# Tuning a minibinder against a bacterial SIS domain protein

The target is a bacterial protein containing a sugar isomerase (SIS) domain. Its binding site spans several helices and the neighbouring loops and strands, mixing charged side chains, small nonpolar patches and exposed backbone.

Target sequence: MNGEHFFHRYFETVAEKLDDIDPAELVRVAAMVRQACSSGNKVILVGNGGSAAMASHVAVDLTKTAGIRAVNFNEADLLTCFANDYGYENWVSKALEFYADPGDLVVLISSSGVSENMVNGAEQAAALGLTAITLSGFSPDNPLRQLGDLNLWVASDSYNTVEMTHHVWLLAVVDYLIEMDG

The binder is a 65-residue miniprotein that meets this site with two helices.

Starting sequence: MTELEKLKLELIPLVARTRELLDAQYENGTPEIDAEILSVQAQQKVVVDKIRAQKAIDKAEKAAN

Predicted structure:
Amino acid sequence: MNGEHFFHRYFETVAEKLDDIDPAELVRVAAMVRQACSSGNKVILVGNGGSAAMASHVAVDLTKTAGIRAVNFNEADLLTCFANDYGYENWVSKALEFYADPGDLVVLISSSGVSENMVNGAEQAAALGLTAITLSGFSPDNPLRQLGDLNLWVASDSYNTVEMTHHVWLLAVVDYLIEMDG
Amino acid sequence: MTELEKLKLELIPLVARTRELLDAQYENGTPEIDAEILSVQAQQKVVVDKIRAQKAIDKAEKAAN
């Protein structure tokens, strides 16, 4: 395969995955975000690696551009303290215990859907009575897909394809929220 | 089948029912749908609490040897 052919196929694949969702699900995500905001609550976004970077980006855009208070836990002293004291698999669940308020919306993101800290976080969200959205990919029966009030799943085993797809979907929701408020 | 596995299997139909009811509420919400959502979420919370307790038991047993 020559280089140009590789990039054409790559973009075709990503475009397929972006379009592989029922838009009604994204409208539903936007409604859940708006509900949290109208109740005076916040959105909490959490992920690992590229999904942590995505969580930070979306939190900034929700807050600054859409006027919807959103936060993440991407802070090294918080992460290392909680991971060291409570276990890495539990640091997200403990952060939710300390920082989530009743009525908050939690968005938990794991490309594989098997990351233990995200699974435990989703379980904690349920135990705390929080509304939760889970984002996953890879196997259709991944554990994270079985948790939360709504799951968005990408049918791909590629970390970058899953992450780019999740990221575009979430930013599209931000843009939709801005449009509907204007 | 482990106790944790049994509990996780109990959760599956409750999550599915909660999602169904939340979709129905979004489309055509009624007080009856709202009440059913609260009931199913309470059942879901009970099972999740048992799952978390079982994970703690399993971790303690693993650490004991």

All structures and binding outcomes here are computer predictions, not measurements. Each trial makes one replacement in the binder, starting from the best design so far.

## 1. Arg19→Ile

Arg19, in the binder's first helix, hydrogen-bonds to the target backbone at Arg145, Leu147 and Gly148 and rests against Asp149. Does Arg19→Ile make the binder less sticky?

Result: Yes, it is predicted to be far less sticky.

No reliable bound arrangement emerges. Isoleucine's short, nonpolar side chain cannot donate hydrogen bonds, which probably costs the binder an anchor.

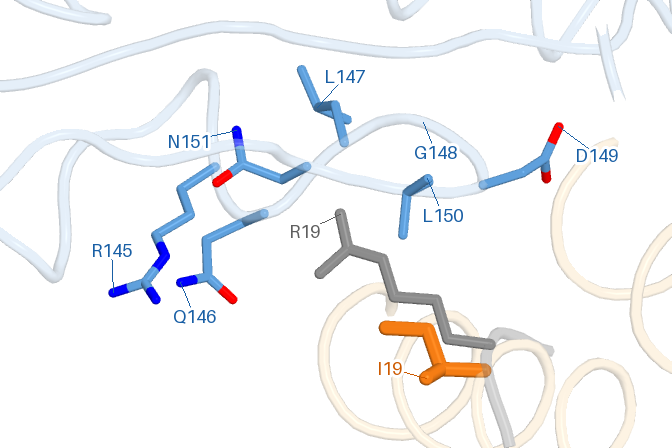
Arg19→Ile overlaid on the earlier pose, with the old side chain gray, the new one orange and target residues Arg145 to Asn151 blue. The close-ups each come from a single predicted structure, whose polar contacts are dashed; the text goes by what most predictions agree on, which may be fewer bonds.

## 2. Ile51→His

Ile51, in the binder's second helix, only grazes target Glu123. Would switching to Ile51→His improve the design?

Result: No, the prediction is a large setback.

The binder cannot be placed with confidence. So slight a contact does not explain this, though isoleucine may support the binder's own fold.

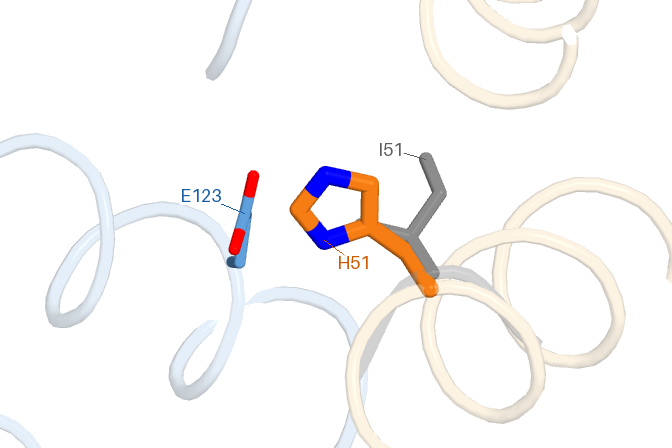
Ile51→His overlaid on the earlier pose, beside target Glu123.

## 3. Arg19→Lys

Binder Arg19 donates hydrogen bonds to the backbone around target Leu147. Is Arg19→Lys a gain, a loss or a wash?

Result: A wash in predicted binding, so the starting design stays.

Lys19 still lies against target Asp149 and now hydrogen-bonds to Asn151. Binder Leu11 and Ile12 also meet target Leu147 and Gln146, respectively. Another long, positive hydrogen-bond donor can apparently serve here.

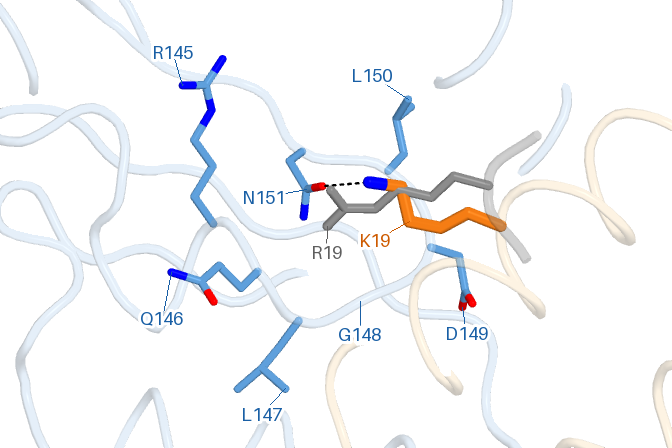
Arg19→Lys with target residues Arg145 to Asn151.

## 4. Arg52→Gln

Arg52, in the binder's second helix, hydrogen-bonds to target Gln124. Does Arg52→Gln weaken or strengthen the association?

Result: It strengthens the modelled association and is carried forward.

Gln52 only brushes Gln124, but binder Lys8 gains a salt bridge to target Glu123. The shorter, neutral side chain may let the helices settle more favorably on the target.

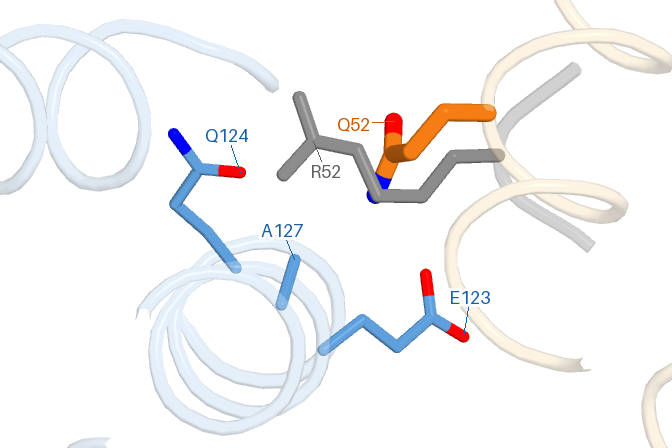
Arg52→Gln near target Glu123, Gln124 and Ala127.

## 5. Ile51→His

With Gln52 in place, binder Ile51 still makes only glancing contact with target Glu123. What does Ile51→His do to binding now?

Result: It greatly weakens predicted binding.

Again there is no dependable pose. Changing the neighbour does not rescue histidine, which suggests that its polar ring suits this position poorly.

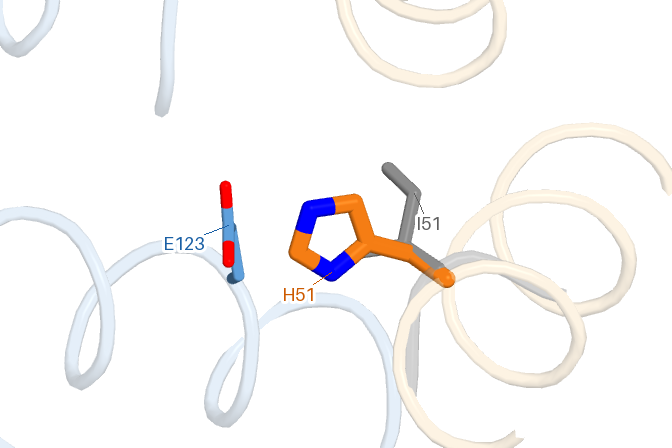
Ile51→His superimposed on the earlier pose, with target Glu123.

## 6. Leu22→Lys

Leu22, in the binder's first helix, sits against target Asp149. True or false: the Leu22→Lys variant and the best design so far bind about equally?

Result: False. The variant is predicted to bind far better and is carried forward.

Lys22 keeps that contact and adds a salt bridge to Asp149, while its backbone hydrogen-bonds to target Arg28. Binder Gln44 now touches target Ala126 and bonds to its backbone. Giving the aspartate a positive partner in place of a greasy one likely drives the gain.

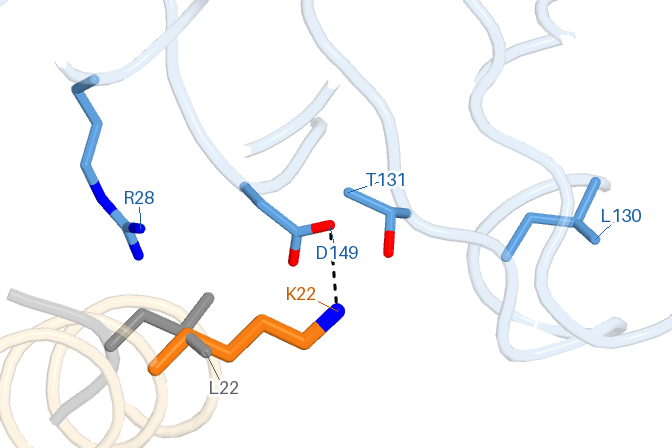
Leu22→Lys among target Arg28, Leu130, Thr131 and Asp149.

## 7. Val48→Ile

Val48, in the binder's second helix, nestles against target Glu123 and Ala127. With Val48→Ile, does the binder become less sticky?

Result: Yes, it is predicted to be less sticky.

Ile48 also reaches target Ala126, but binder Gln44 loses its hold there, and binder Ile12 leaves target Gln146. The extra carbon may nudge the surfaces apart.

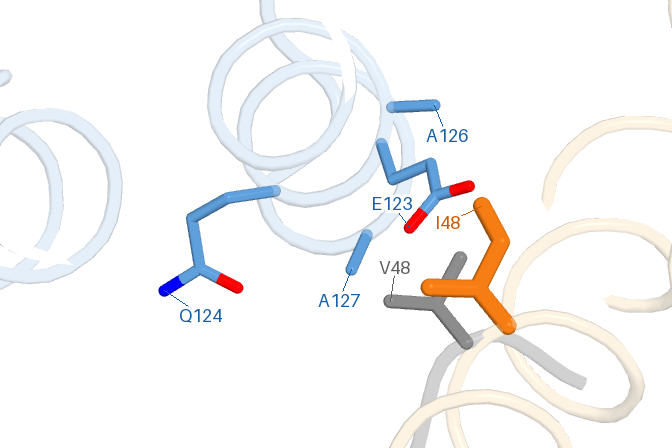
Val48→Ile facing target Glu123, Gln124, Ala126 and Ala127.

## 8. Gln41→Tyr

Gln41, in the binder's second helix, lies against Gly129 in a target loop. Would Gln41→Tyr improve on the best design so far?

Result: No, it is a computed setback.

Tyr41 still meets Gly129, and binder Lys22 gains a hydrogen bond to target Thr131. These contacts do not explain the decline.

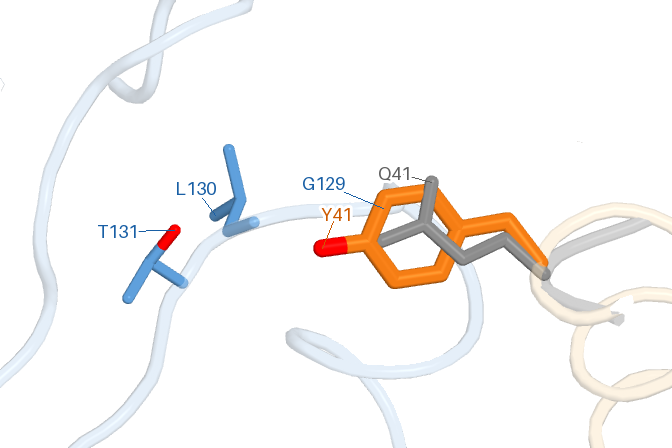
Gln41→Tyr beside target Gly129, Leu130 and Thr131.

## 9. Thr18→Leu

Thr18, in the binder's first helix, hardly reaches target Asp149. A quick check on Thr18→Leu: gain, loss or wash?

Result: A predicted wash, and Thr18 stays.

Leu18 is just as peripheral. Binder Gln44 loses its hydrogen bond to target Ala126, hinting that this bond is dispensable.

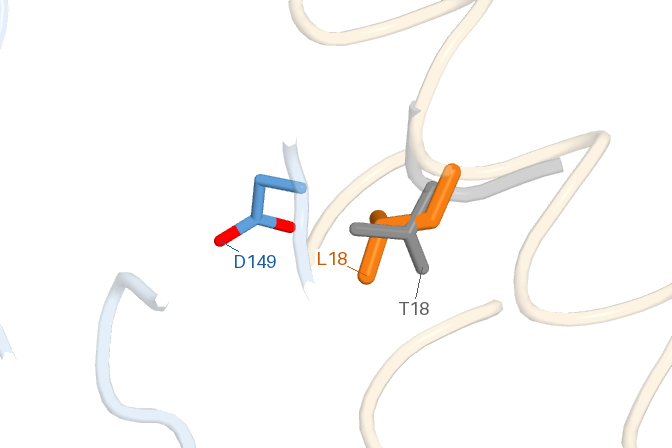
Thr18→Leu near target Asp149.

## 10. Arg19→Leu

Binder Arg19 still grips the backbone of target Arg145, Leu147 and Gly148. Does Arg19→Leu weaken or strengthen the association?

Result: It sharply weakens the predicted association.

Like isoleucine, leucine yields no trustworthy pose. Leucine is comfortable in helices and lysine is tolerated here, so the likely problem is losing a long side chain with a charged, hydrogen-bonding tip.

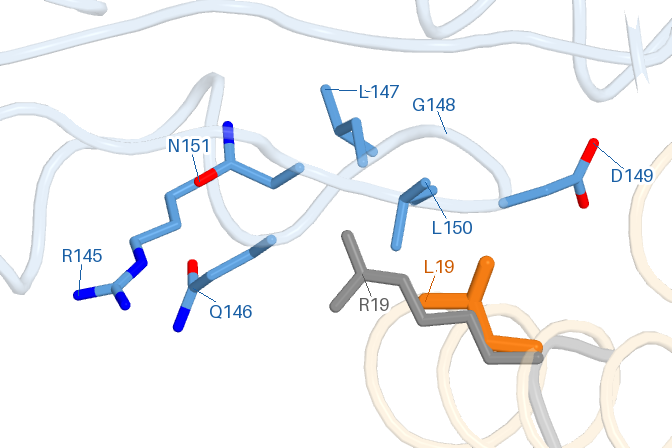
Arg19→Leu overlaid on the earlier pose, with target residues Arg145 to Asn151.

## 11. Val15→Tyr

Val15, in the binder's first helix, makes a nonpolar contact with target Leu147. What does Val15→Tyr do to binding?

Result: It weakens modelled binding.

Tyr15 hydrogen-bonds to the target backbone at Ala122 and Ala126 and touches Ala126, Leu147, Gly148 and Asp149. Binder Leu11, Thr18 and Lys22 gain contacts too, while Gln44 loses its hydrogen bond. The contacts alone do not explain the result, but accommodating the large ring may strain the fit.

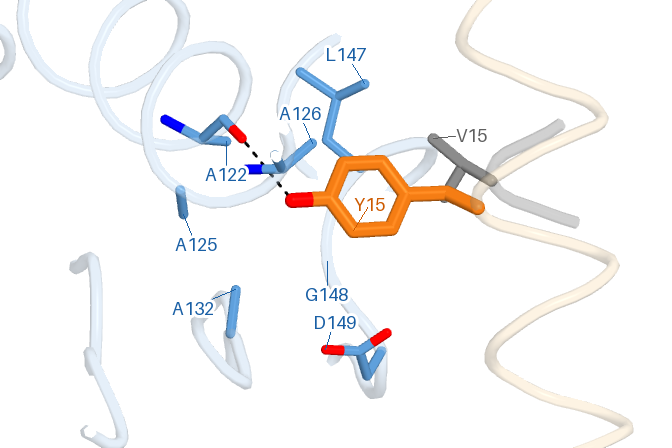
Val15→Tyr among target residues including Ala122, Ala126, Leu147 and Asp149.

## 12. Lys45→Glu

Lys45, in the binder's second helix, leans on target Ala127. True or false: Lys45→Glu leaves binding about the same?

Result: True, the two are predicted to bind about equally, and Lys45 stays.

Glu45 keeps the same contact. Alanine probably meets the carbon stem of either side chain, so the charge at the tip matters little.

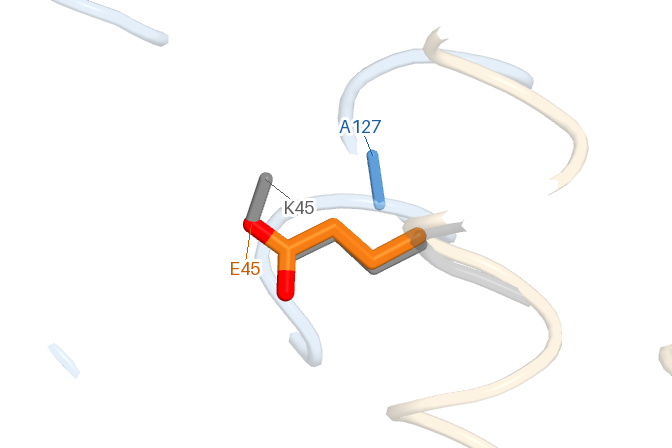
Lys45→Glu against target Ala127.

## 13. Val48→Ala

Binder Val48 rests on target Glu123 and Ala127. Does Val48→Ala leave the binder less sticky?

Result: Yes, less sticky by prediction.

Ala48 touches target Ala126 and Ala127 but no longer Glu123. Among other shifts, binder Gln44 and Gln52 lose their hydrogen bonds to the target. Since isoleucine also falls short, valine's size appears to suit this spot.

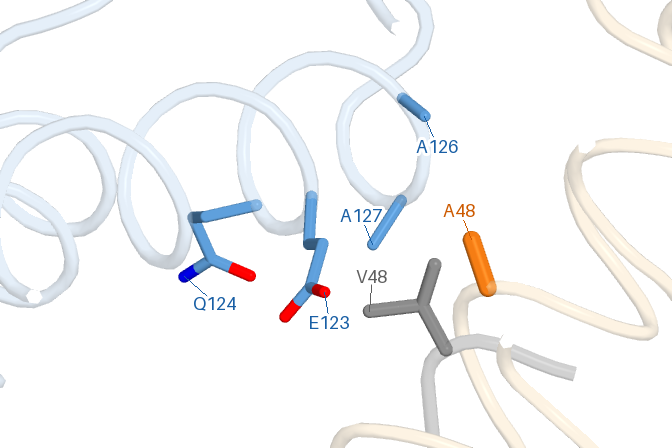
Val48→Ala facing target Glu123, Gln124, Ala126 and Ala127.

## 14. Ile12→Asn

Ile12, in the binder's first helix, presses against target Gln146. Would adopting Ile12→Asn be an improvement?

Result: No, it is a setback for predicted binding.

Asn12 only skims Gln146. Binder Lys8 loses its salt bridge to target Glu123, and binder Gln44 parts from target Ala126. Isoleucine's nonpolar bulk may help seat the whole binder.

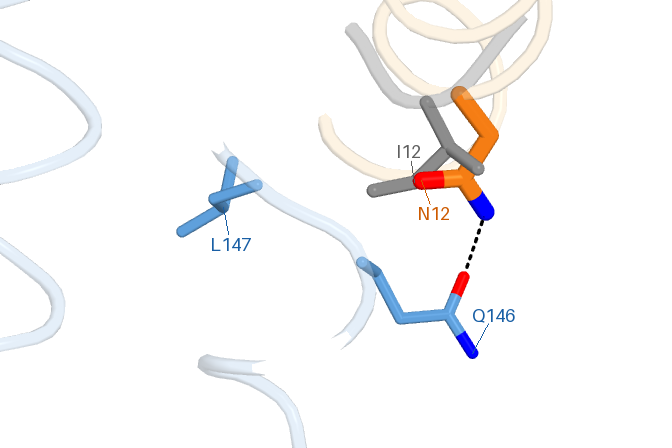
Ile12→Asn beside target Gln146 and Leu147.

## 15. Lys22→Met

Binder Lys22 forms a salt bridge with target Asp149 and a backbone hydrogen bond to target Arg28. Is Lys22→Met a gain, a loss or a wash?

Result: A large loss in computed binding.

Met22 keeps the backbone bond and still touches Asp149, but the salt bridge is gone, as are binder Ile12's contact and Gln44's hydrogen bond. Methionine resembles lysine in shape, and leucine also trails far behind, so charge is probably what counts.

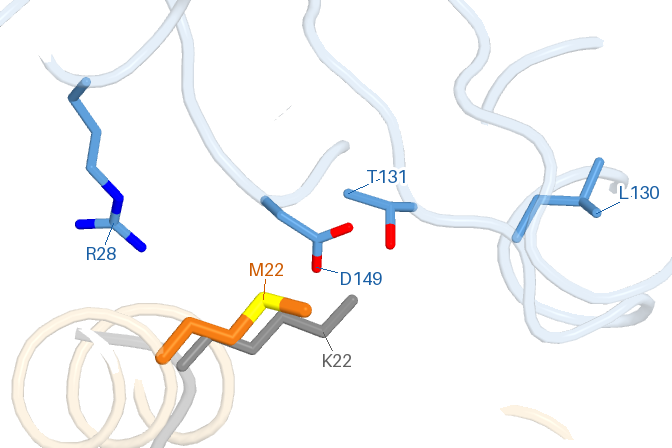
Lys22→Met among target Arg28, Leu130, Thr131 and Asp149.

## 16. Gln44→Tyr

Gln44, in the binder's second helix, touches target Ala126 and hydrogen-bonds to its backbone. Does Gln44→Tyr weaken or strengthen the association?

Result: It greatly weakens the modelled association.

Tyr44 meets Ala126 without the hydrogen bond, and binder Ile12 leaves target Gln146. Thr18→Leu loses the same bond at no clear cost, so the ring's bulk may be the larger problem.

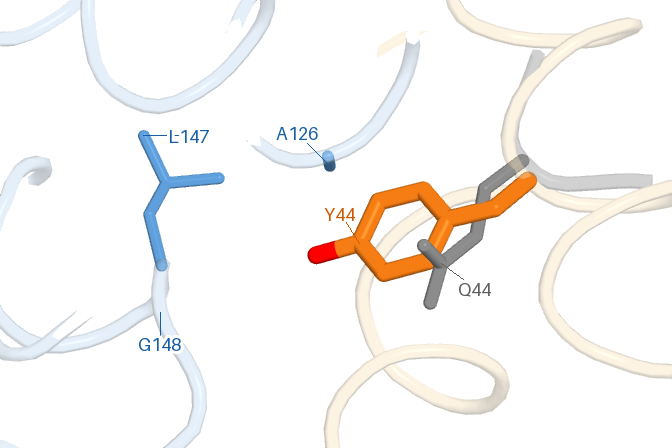
Gln44→Tyr near target Ala126, Leu147 and Gly148.

## The final design

The best design overall carries Leu22→Lys + Arg52→Gln. It is predicted to bind far better than the start, with a confidently modelled interface in which Gln52 now hydrogen-bonds to target Gln124.

Final sequence: MTELEKLKLELIPLVARTRELKDAQYENGTPEIDAEILSVQAQQKVVVDKIQAQKAIDKAEKAAN

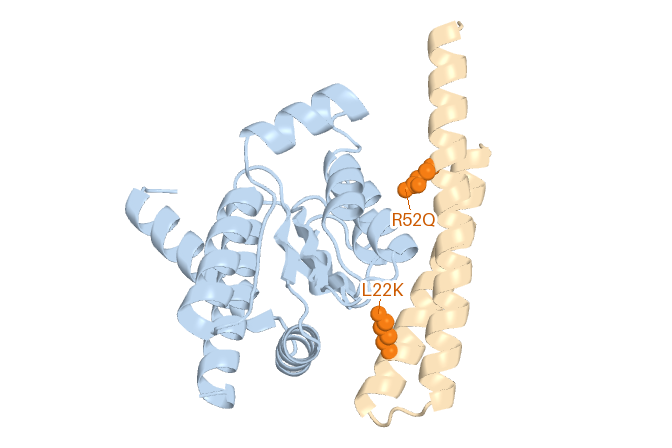
The final complex, with the target pale blue, the binder pale orange and the side chains from Leu22→Lys + Arg52→Gln as orange spheres.

## What this target wants

Above all, the predictions favor long, positive side chains facing the target loop around Asp149: arginine or lysine at binder position 19 to donate hydrogen bonds, and lysine at 22 for a salt bridge.

Elsewhere on the binder, they favor nonpolar Ile12, Val15, Val48 and Ile51, with glutamine at 41, 44 and 52. Positions 18 and 45 tolerate the replacements tried. Binder Lys8 and Lys55 pair with target Glu123, and binder Asp23 and Tyr26 meet target Arg28, though no trial tests these directly.

The predictions argue against nonpolar residues at binder positions 19 and 22, tyrosine at 15, 41 or 44, histidine at 51, asparagine at 12, and either enlarging or trimming Val48.